The target was antibiotic biosynthesis monooxygenase.

Target sequence: MAYVVQAVWTARDGEESAVADIVRIITPLSRQEPGNLGYQAHVSTDDPRRFMIYEQYVDAAAFEAHRASAHFQKYVVGDCLARLASREVVAYEPLDP

Starting antibody Fv: VH: QVQLVQSGAEVKKPGASVKVSCKASGYTFTRYFMNWMRQAPGQGLEWMGWIFNNTGKATYADKFQGRVTFTLDTSISTAYMELSRLRSDDTAVYYCARDGYDDDGDAEYWGQGTLVTVSS VL: DVVMTQSPLSLPVTLGQPASISCRSSQSLLLKNGNNPVHWYLQKPGQSPQLLIYLASKRFSGVPDRFSGSGSGTDFTLKISRVEAEDVGVYYCMQAKYFPPTFGQGTKLEIK

Predicted complex (target, then binder):
């Protein structure tokens, strides 16, 4: 059963472009992970600081592998998190298998 | 052209601290990650951590947590590594190395190395 | 941590002959796009390491074409088609797929 993650990142004022650039870098890298089933980033139509990332993994262990990846540690932990005002990450199971 | 020039060799006693500098030129300093590695005499390479030169956010290898600090002075394009509570097995050559842009390669350009000798 | 195991650890070679160095990882390094984030470095005597091969098979700028890299998944190879005196030194592989980045133990290449 797929392991679904919704990440909502809100950039600090003035950091919107930098966060968007990081998201554009990490998207293809995340899609190349063996356990990733999908990774798509979105920006709010109402608030240019607010980003939503829809992520799918084969299981919870695949999500932990994503967090353990060099690209996550480099670009998310090493760069992006310092530019965020807030970050929410919530996991889901599909209702329709 | 990319250059990384490190500070000179240091001799320290156990329990002291050392701070190694790495001055960068030939590129936009704040766009890149800087790695720190070390190499004990006759031994292999060991990754110590990295710092993003834009934000100053450092990430350390578990072995060095609590003893190493990476800092920057972006006004002079310089990265620093400070290692505290030195022991004799911290004797090594310490290197800074810059990653490539957009995943061309990691640790593409290296400083010349700084020998730190810890002895009583 | 991902363990990178090199063999041989010591490699005496006659000038002009080929050389081959193996690197094995404790986990698959293969990405869906076919890339493997494995890099090869040469540390010449008294010098800092220099990048030779990145992403398992791509030569870095300025590296002679007698150097080549291959492999996928867990097994990687650096080859030198004709060893020259300037190739003497210690060769390291490094993986960059998983945090933290990790190096092999090194292979010392010497001229017989």
């Amino acid at each position: 059963m797929a392991y679904v993650v919704q990440a909502v990142w809100t950039a600090r004022d003035g950091e919107e472009s930098a966060v968007a650039d990081i998201v554009r870098i990490i998207t293809p890298l995340s899609r190349q992970e063996p356990g990733n089933l999908g990774y798509q980033a979105h920006v709010s139509t109402d608030d240019p600081r607010r980003f939503m990332i829809y992520e799918q993994y084969v299981d919870a262990a695949a999500f932990e592998a994503h967090r353990a990846s060099a690209h996550f540690q480099k670009y998310v932990v090493g760069d992006c998190l310092a530019r965020l005002a807030s970050r929410e990450v919530v996991a889901y199971e599909p209702l329709d298998p | 052209q990319v250059q990384l020039v490190q500070s000179g060799a240091e001799v320290k006693k156990p329990g002291a601290s050392v701070k190694v500098s790495c001055k960068a030129s030939g590129y936009t300093f704040t766009r890149y990650f800087m790695n720190w590695m070390r190499q004990a005499p006759g031994q292999g390479l060991e990754w110590m951590g990295w710092i993003f030169n834009n934000t100053g956010k450092a990430t350390y290898a578990d072995k060095f947590q609590g003893r190493v600090t990476f800092t920057l002075d972006t006004s002079i394009s310089t990265a620093y590594m400070e290692l505290s509570r030195l022991r004799s097995d911290d004797t090594a050559v310490y290197y800074c190395a810059r990653d490539g842009y957009d995943d061309d390669g990691d640790a593409e350009y290296w400083g010349q190395g700084t020998l730190v000798t810890v002895s009583s | 941590d991902v363990v990178m195991t090199q063999s041989p650890l010591s490699l005496p070679v006659t000038l002009g002959q080929p050389a081959s160095i193996s690197c094995r990882s404790s986990q698959s390094l293969l990405l869906k796009n076919g890339n493997n984030p494995v890099h090869w470095y040469l540390q010449k005597p008294g010098q800092s390491p220099q990048l030779l091969i990145y992403l398992a098979s791509k030569r870095f700028s300025g590296v002679p074409d007698r150097f080549s890299g291959s492999g996928s998944g867990t097994d990687f190879t650096l080859k030198i088609s004709r060893v020259e005196a300037e190739d003497v030194g210690v060769y390291y592989c490094m993986q960059a797929k998983y945090f933290p980045p990790t190096f092999g133990q090194g292979t010392k290449l010497e001229i017989k």

Everything said here about structures and binding comes from computed predictions, not measurements.

## Mutant 1

Let's begin with H:K57Y, which ranked level with the starting design. (H: and L: mark the antibody's heavy and light chains, target residues have no prefix, and each chain is numbered sequentially.) In CDR-H2, the lysine lay against G78 on a target helix, and tyrosine reached V77 as well. That wider contact brought no advantage, so the start remained the running best.

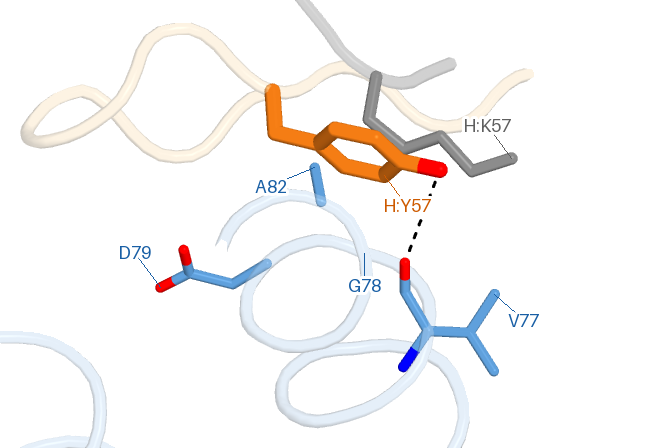
H:K57Y beside V77, G78, D79 and A82, with the old side chain gray, the new one orange and target residues blue. Only one of the repeated predictions is pictured each time, with dashes for its possible hydrogen bonds; some don't hold up in repeat predictions, and the text doesn't count them.

## Mutant 2

Next came H:T55S with L:L31I, and the pair ranked lower. H:T55 in CDR-H2 had grazed G78, D79, A82 and R83, while L:L31 in CDR-L1 had rested on Q32. The mutant could not be placed reliably on the target, so we can neither describe its contacts nor say which mutation was responsible.

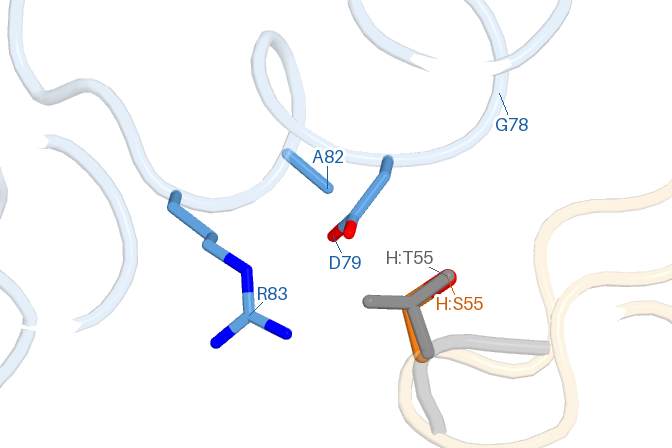
H:T55S with target residues G78, D79, A82 and R83.

## Mutant 3

L:F99Y, in CDR-L3, was predicted to be harmless. Either ring leaned on Q73, and the hydrogen bond to A68 survived, as you might expect of a bond between two backbones. Elsewhere, the backbone of H:Y101 gained a hydrogen bond to Y75, but the running best stayed as it was.

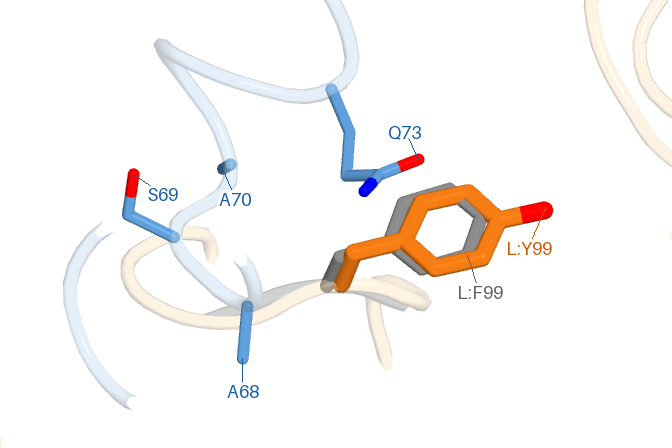
L:F99Y with target residues A68, S69, A70 and Q73.

## Mutant 4

With H:D102G, in CDR-H3, the modelled interaction got stronger. The aspartate had made no consistent contact with the target, whereas the glycine's backbone formed a hydrogen bond to Y75. Glycine allows backbone angles that other residues resist, which may have let the loop turn toward that tyrosine. This became the running best.

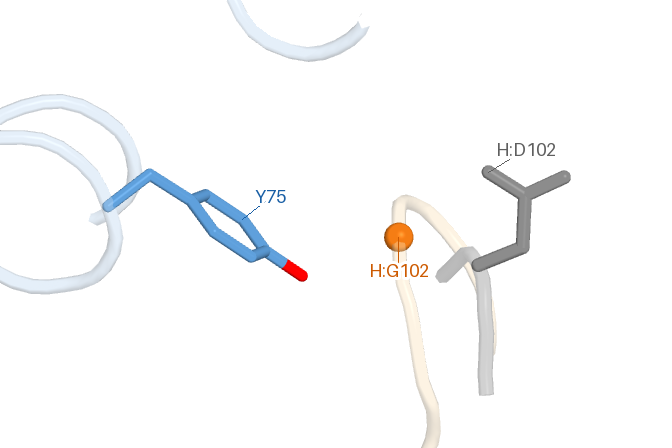
H:D102G with target residue Y75.

## Mutant 5

On that background, L:K97Y was predicted to bind far more tightly. This CDR-L3 position already shared a backbone-to-backbone hydrogen bond with A70. Tyrosine kept it and also settled against H71. A plausible reading is that a broad, rigid ring suited the histidine better than a flexible, charged lysine did. The mutation was carried forward.

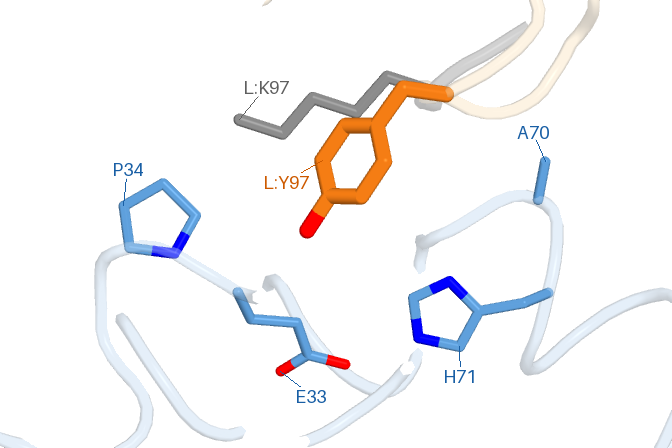
L:K97Y with target residues E33, P34, A70 and H71.

## Mutant 6

Back in CDR-H3, H:G105I ranked higher and joined the running best. Neither glycine nor isoleucine held a lasting contact with the target, so the local contacts don't explain this. Over in CDR-H2, however, H:T55 gained a hydrogen bond to the backbone of G78. Perhaps the branched side chain stiffened CDR-H3 and shifted how the antibody sat.

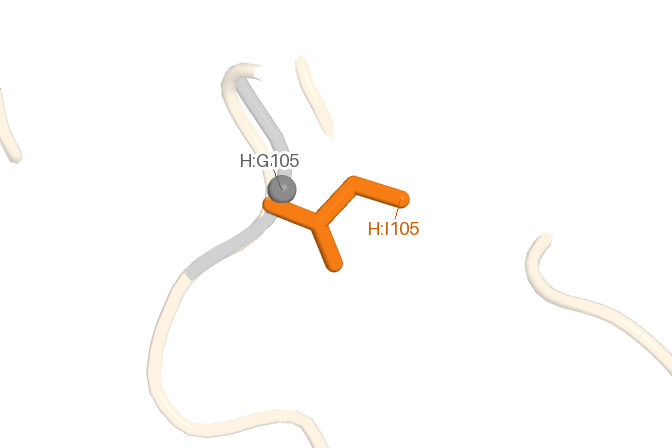
H:G105I, with no target residue near enough to draw.

## Mutant 7

H:G100D left the ranking essentially unchanged and was not kept. The backbone of this CDR-H3 glycine had hydrogen-bonded to K74, while aspartate only brushed K74 and Y75. H:F33 also lost its packing against G78, as did H:T55 against A82. You might have expected a penalty, and the contacts don't tell us why none appeared.

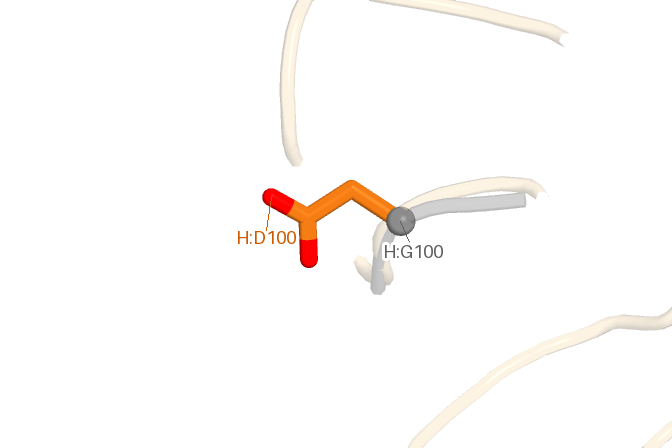
H:G100D, with no target residue in drawing range.

## Mutant 8

Pairing H:N54D with H:G100D was likewise predicted to be neutral. In CDR-H2, the asparagine's hydrogen bond to R83 became a salt bridge, and the losses we just saw with H:G100D recurred. The added charge pair made no evident difference here, and neither mutation was retained.

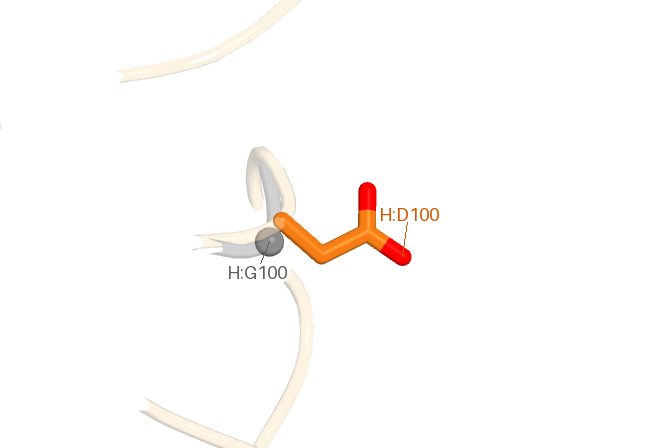
H:G100D in the double mutant, with no target residue close enough to show.

## Mutant 9

H:D103S ranked alongside the running best without replacing it. Aspartate and serine both merely skimmed Y75, which suggests that the negative charge at this CDR-H3 position was doing little for the interface.

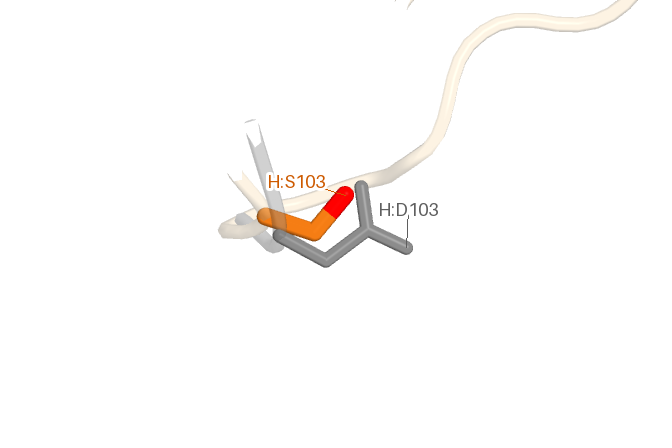
H:D103S, with no target residue near enough to draw.

## Mutant 10

When H:N54D was combined with H:D103S, the modelled interaction held steady. Again a salt bridge to R83 replaced the hydrogen bond, and the serine stayed at the fringe of Y75. Charges give up favorable contact with water when they pair, which may have offset the attraction. The running best stood.

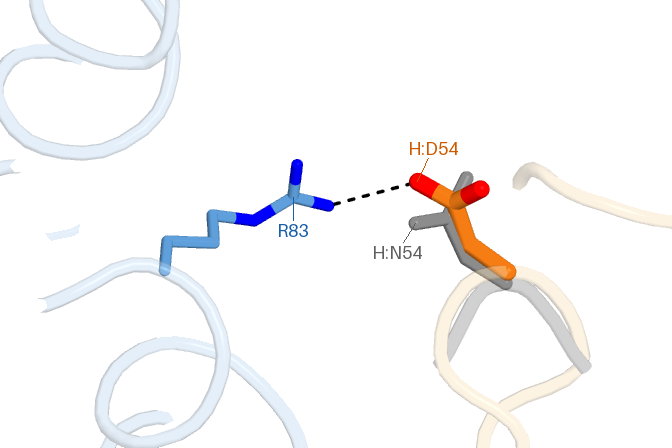
H:N54D with target residue R83.

## Mutant 11

In CDR-L1, L:V38L was predicted to bind about as tightly as the running best and was left behind. Neither valine nor leucine engaged the target consistently, so one extra carbon presumably had little to act on.

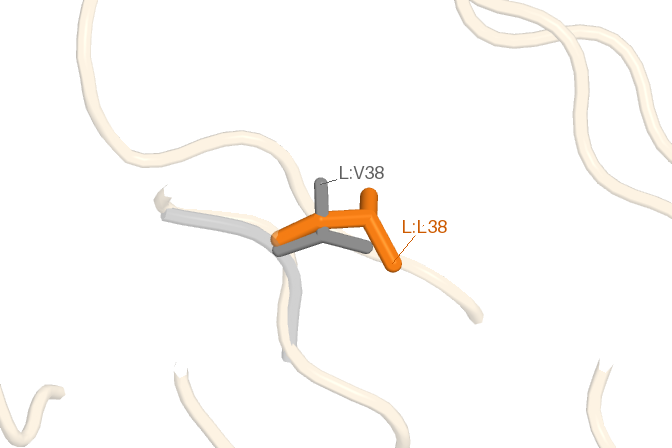
L:V38L, with no target residue in drawing range.

## Mutant 12

H:N53P and H:N54D together were predicted to be helpful, and both entered the running best. H:N53 had no stable target contact, nor did the proline. H:D54 made its familiar salt bridge to R83, and H:T55 now nestled against D79.

Recall that H:N54D had brought no gain in its earlier pairings. That hints that proline, by restricting the backbone, helped shape CDR-H2. But H:N53P was never tried alone, so the credit belongs to the pair.

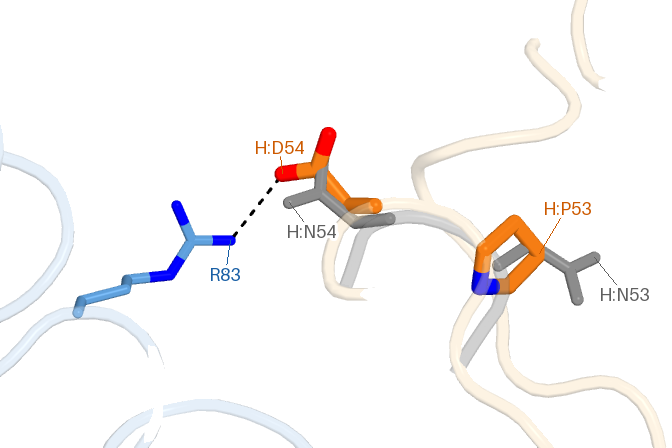
H:N53P and H:N54D with target residue R83.

## Mutant 13

With H:D54Y and H:D104V, the modelled interaction got weaker. Tyrosine lay against R83 and hydrogen-bonded to E15, but the salt bridge was gone. In CDR-H3, valine gave up the aspartate's faint contact with the target's L29. Losing the charge pair may have mattered, although we can't separate the two mutations. Both were dropped.

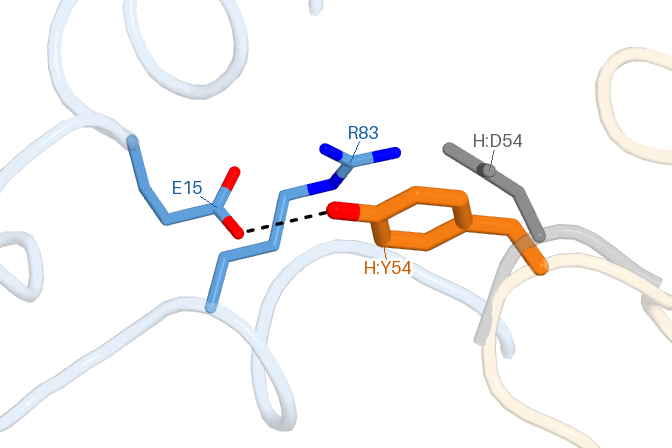
H:D54Y with target residues E15 and R83.

## Mutant 14

H:D54R, on its own, ranked far lower. Arginine still made contact with R83, but it put a positive charge beside another where a salt bridge had been. Repulsion is the likely explanation, since neutral asparagine and negative aspartate had both been accommodated here. A new contact between H:W50 and A70 did not make up for it.

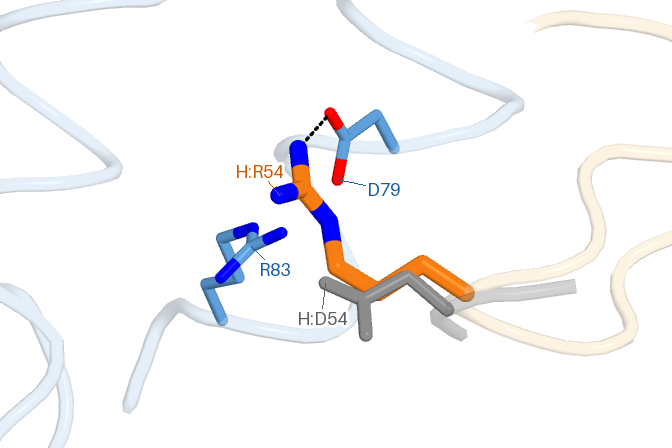
H:D54R with target residues D79 and R83.

## Mutant 15

H:D103S then returned on the updated running best and was again predicted to be harmless. As before, either side chain made only glancing contact with Y75, so the changes in CDR-H2 had apparently not altered this position's role. The aspartate stayed.

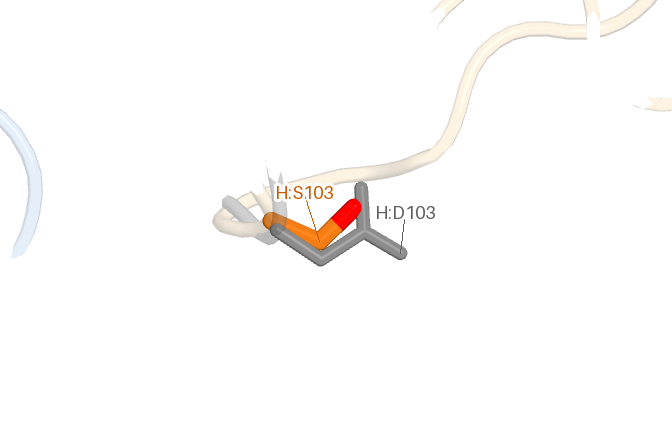
H:D103S, with no target residue close enough to show.

## Mutant 16

H:Y101A was predicted to bind more weakly. This CDR-H3 tyrosine had done two jobs, pressing against I25 and Y75 and hydrogen-bonding to D79, and alanine did neither. The backbone bond from H:G100 to K74 also disappeared. H:D103 picked up packing against the target's L29 and Y75, plus a hydrogen bond to Y75, but this apparently could not replace the tyrosine, which was retained.

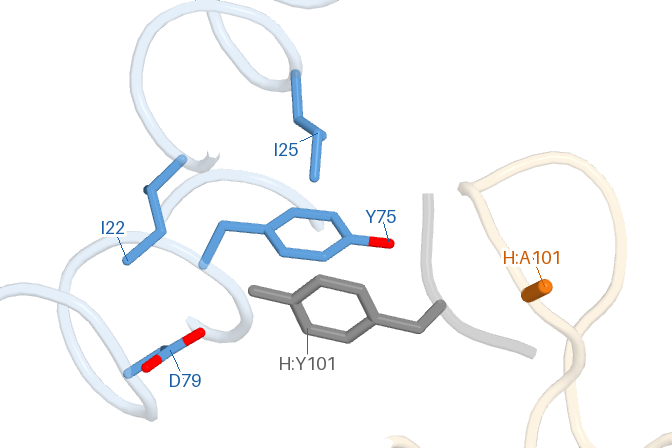
H:Y101A with target residues I22, I25, Y75 and D79.

## Mutant 17

H:D103W with L:A96I was predicted to be very harmful. Tryptophan turned a marginal contact with Y75 into packing against both Y75 and the target's L29. In CDR-L3, isoleucine only grazed A70, as alanine had.

Now consider the neighbors. H:F33 gained contact with Y75, but H:D99 no longer packed against K74, H:G100 lost its bond to K74, and H:Y101 came off I25. The added bulk may have displaced CDR-H3, though either mutation could have been responsible. Neither was kept.

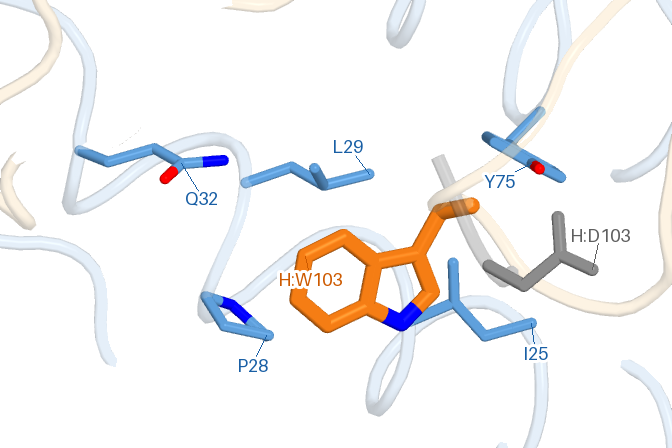
H:D103W with target residues I25, P28, L29, Q32 and Y75.

## The overall best

That left mutant 12 as the best design. It carried H:N53P, H:N54D, H:D102G, H:G105I and L:K97Y, ranked far higher than the start, and had a confidently predicted interface.

Final antibody Fv: VH: QVQLVQSGAEVKKPGASVKVSCKASGYTFTRYFMNWMRQAPGQGLEWMGWIFPDTGKATYADKFQGRVTFTLDTSISTAYMELSRLRSDDTAVYYCARDGYGDDIDAEYWGQGTLVTVSS VL: DVVMTQSPLSLPVTLGQPASISCRSSQSLLLKNGNNPVHWYLQKPGQSPQLLIYLASKRFSGVPDRFSGSGSGTDFTLKISRVEAEDVGVYYCMQAYYFPPTFGQGTKLEIK

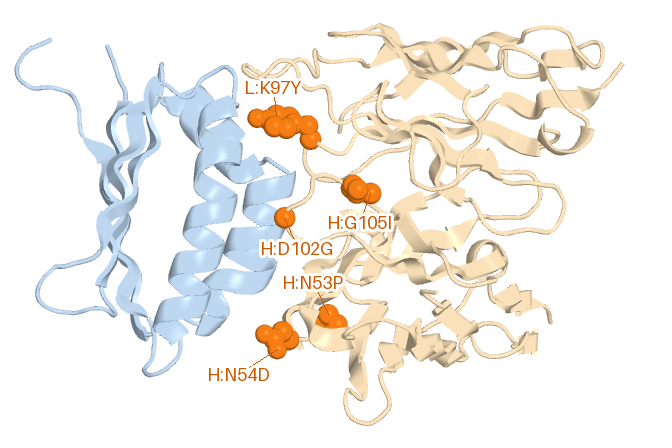
The whole final complex, with the target pale blue, the antibody pale orange and side chains that differ from the start as orange spheres.

So what does this target want from a binder? At this largely helical site, the predictions favored surrounding K74 with aromatic rings at H:F33 and H:W50 and acids at H:D99 and H:D106, while L:L31, L:K32 and L:N33 gathered around Q32. None of these was varied alone, so their roles rest on the modelled contacts.

Single mutations spoke more directly. The predictions favored tyrosine at L:97 against H71, tyrosine at H:101 spanning I25, Y75 and D79, and glycine at H:102 with its backbone bonded to Y75. They also favored isoleucine at H:105, possibly for loop shape. Facing R83, they preferred aspartate at H:54 when it came with proline at H:53.

They argued against a positive charge at H:54, against trimming H:Y101 to alanine, and against adding bulk at H:103 and L:96 together. Extra contact alone did not reliably strengthen predicted binding, so whenever a mutation adds one, check what its neighbors gave up.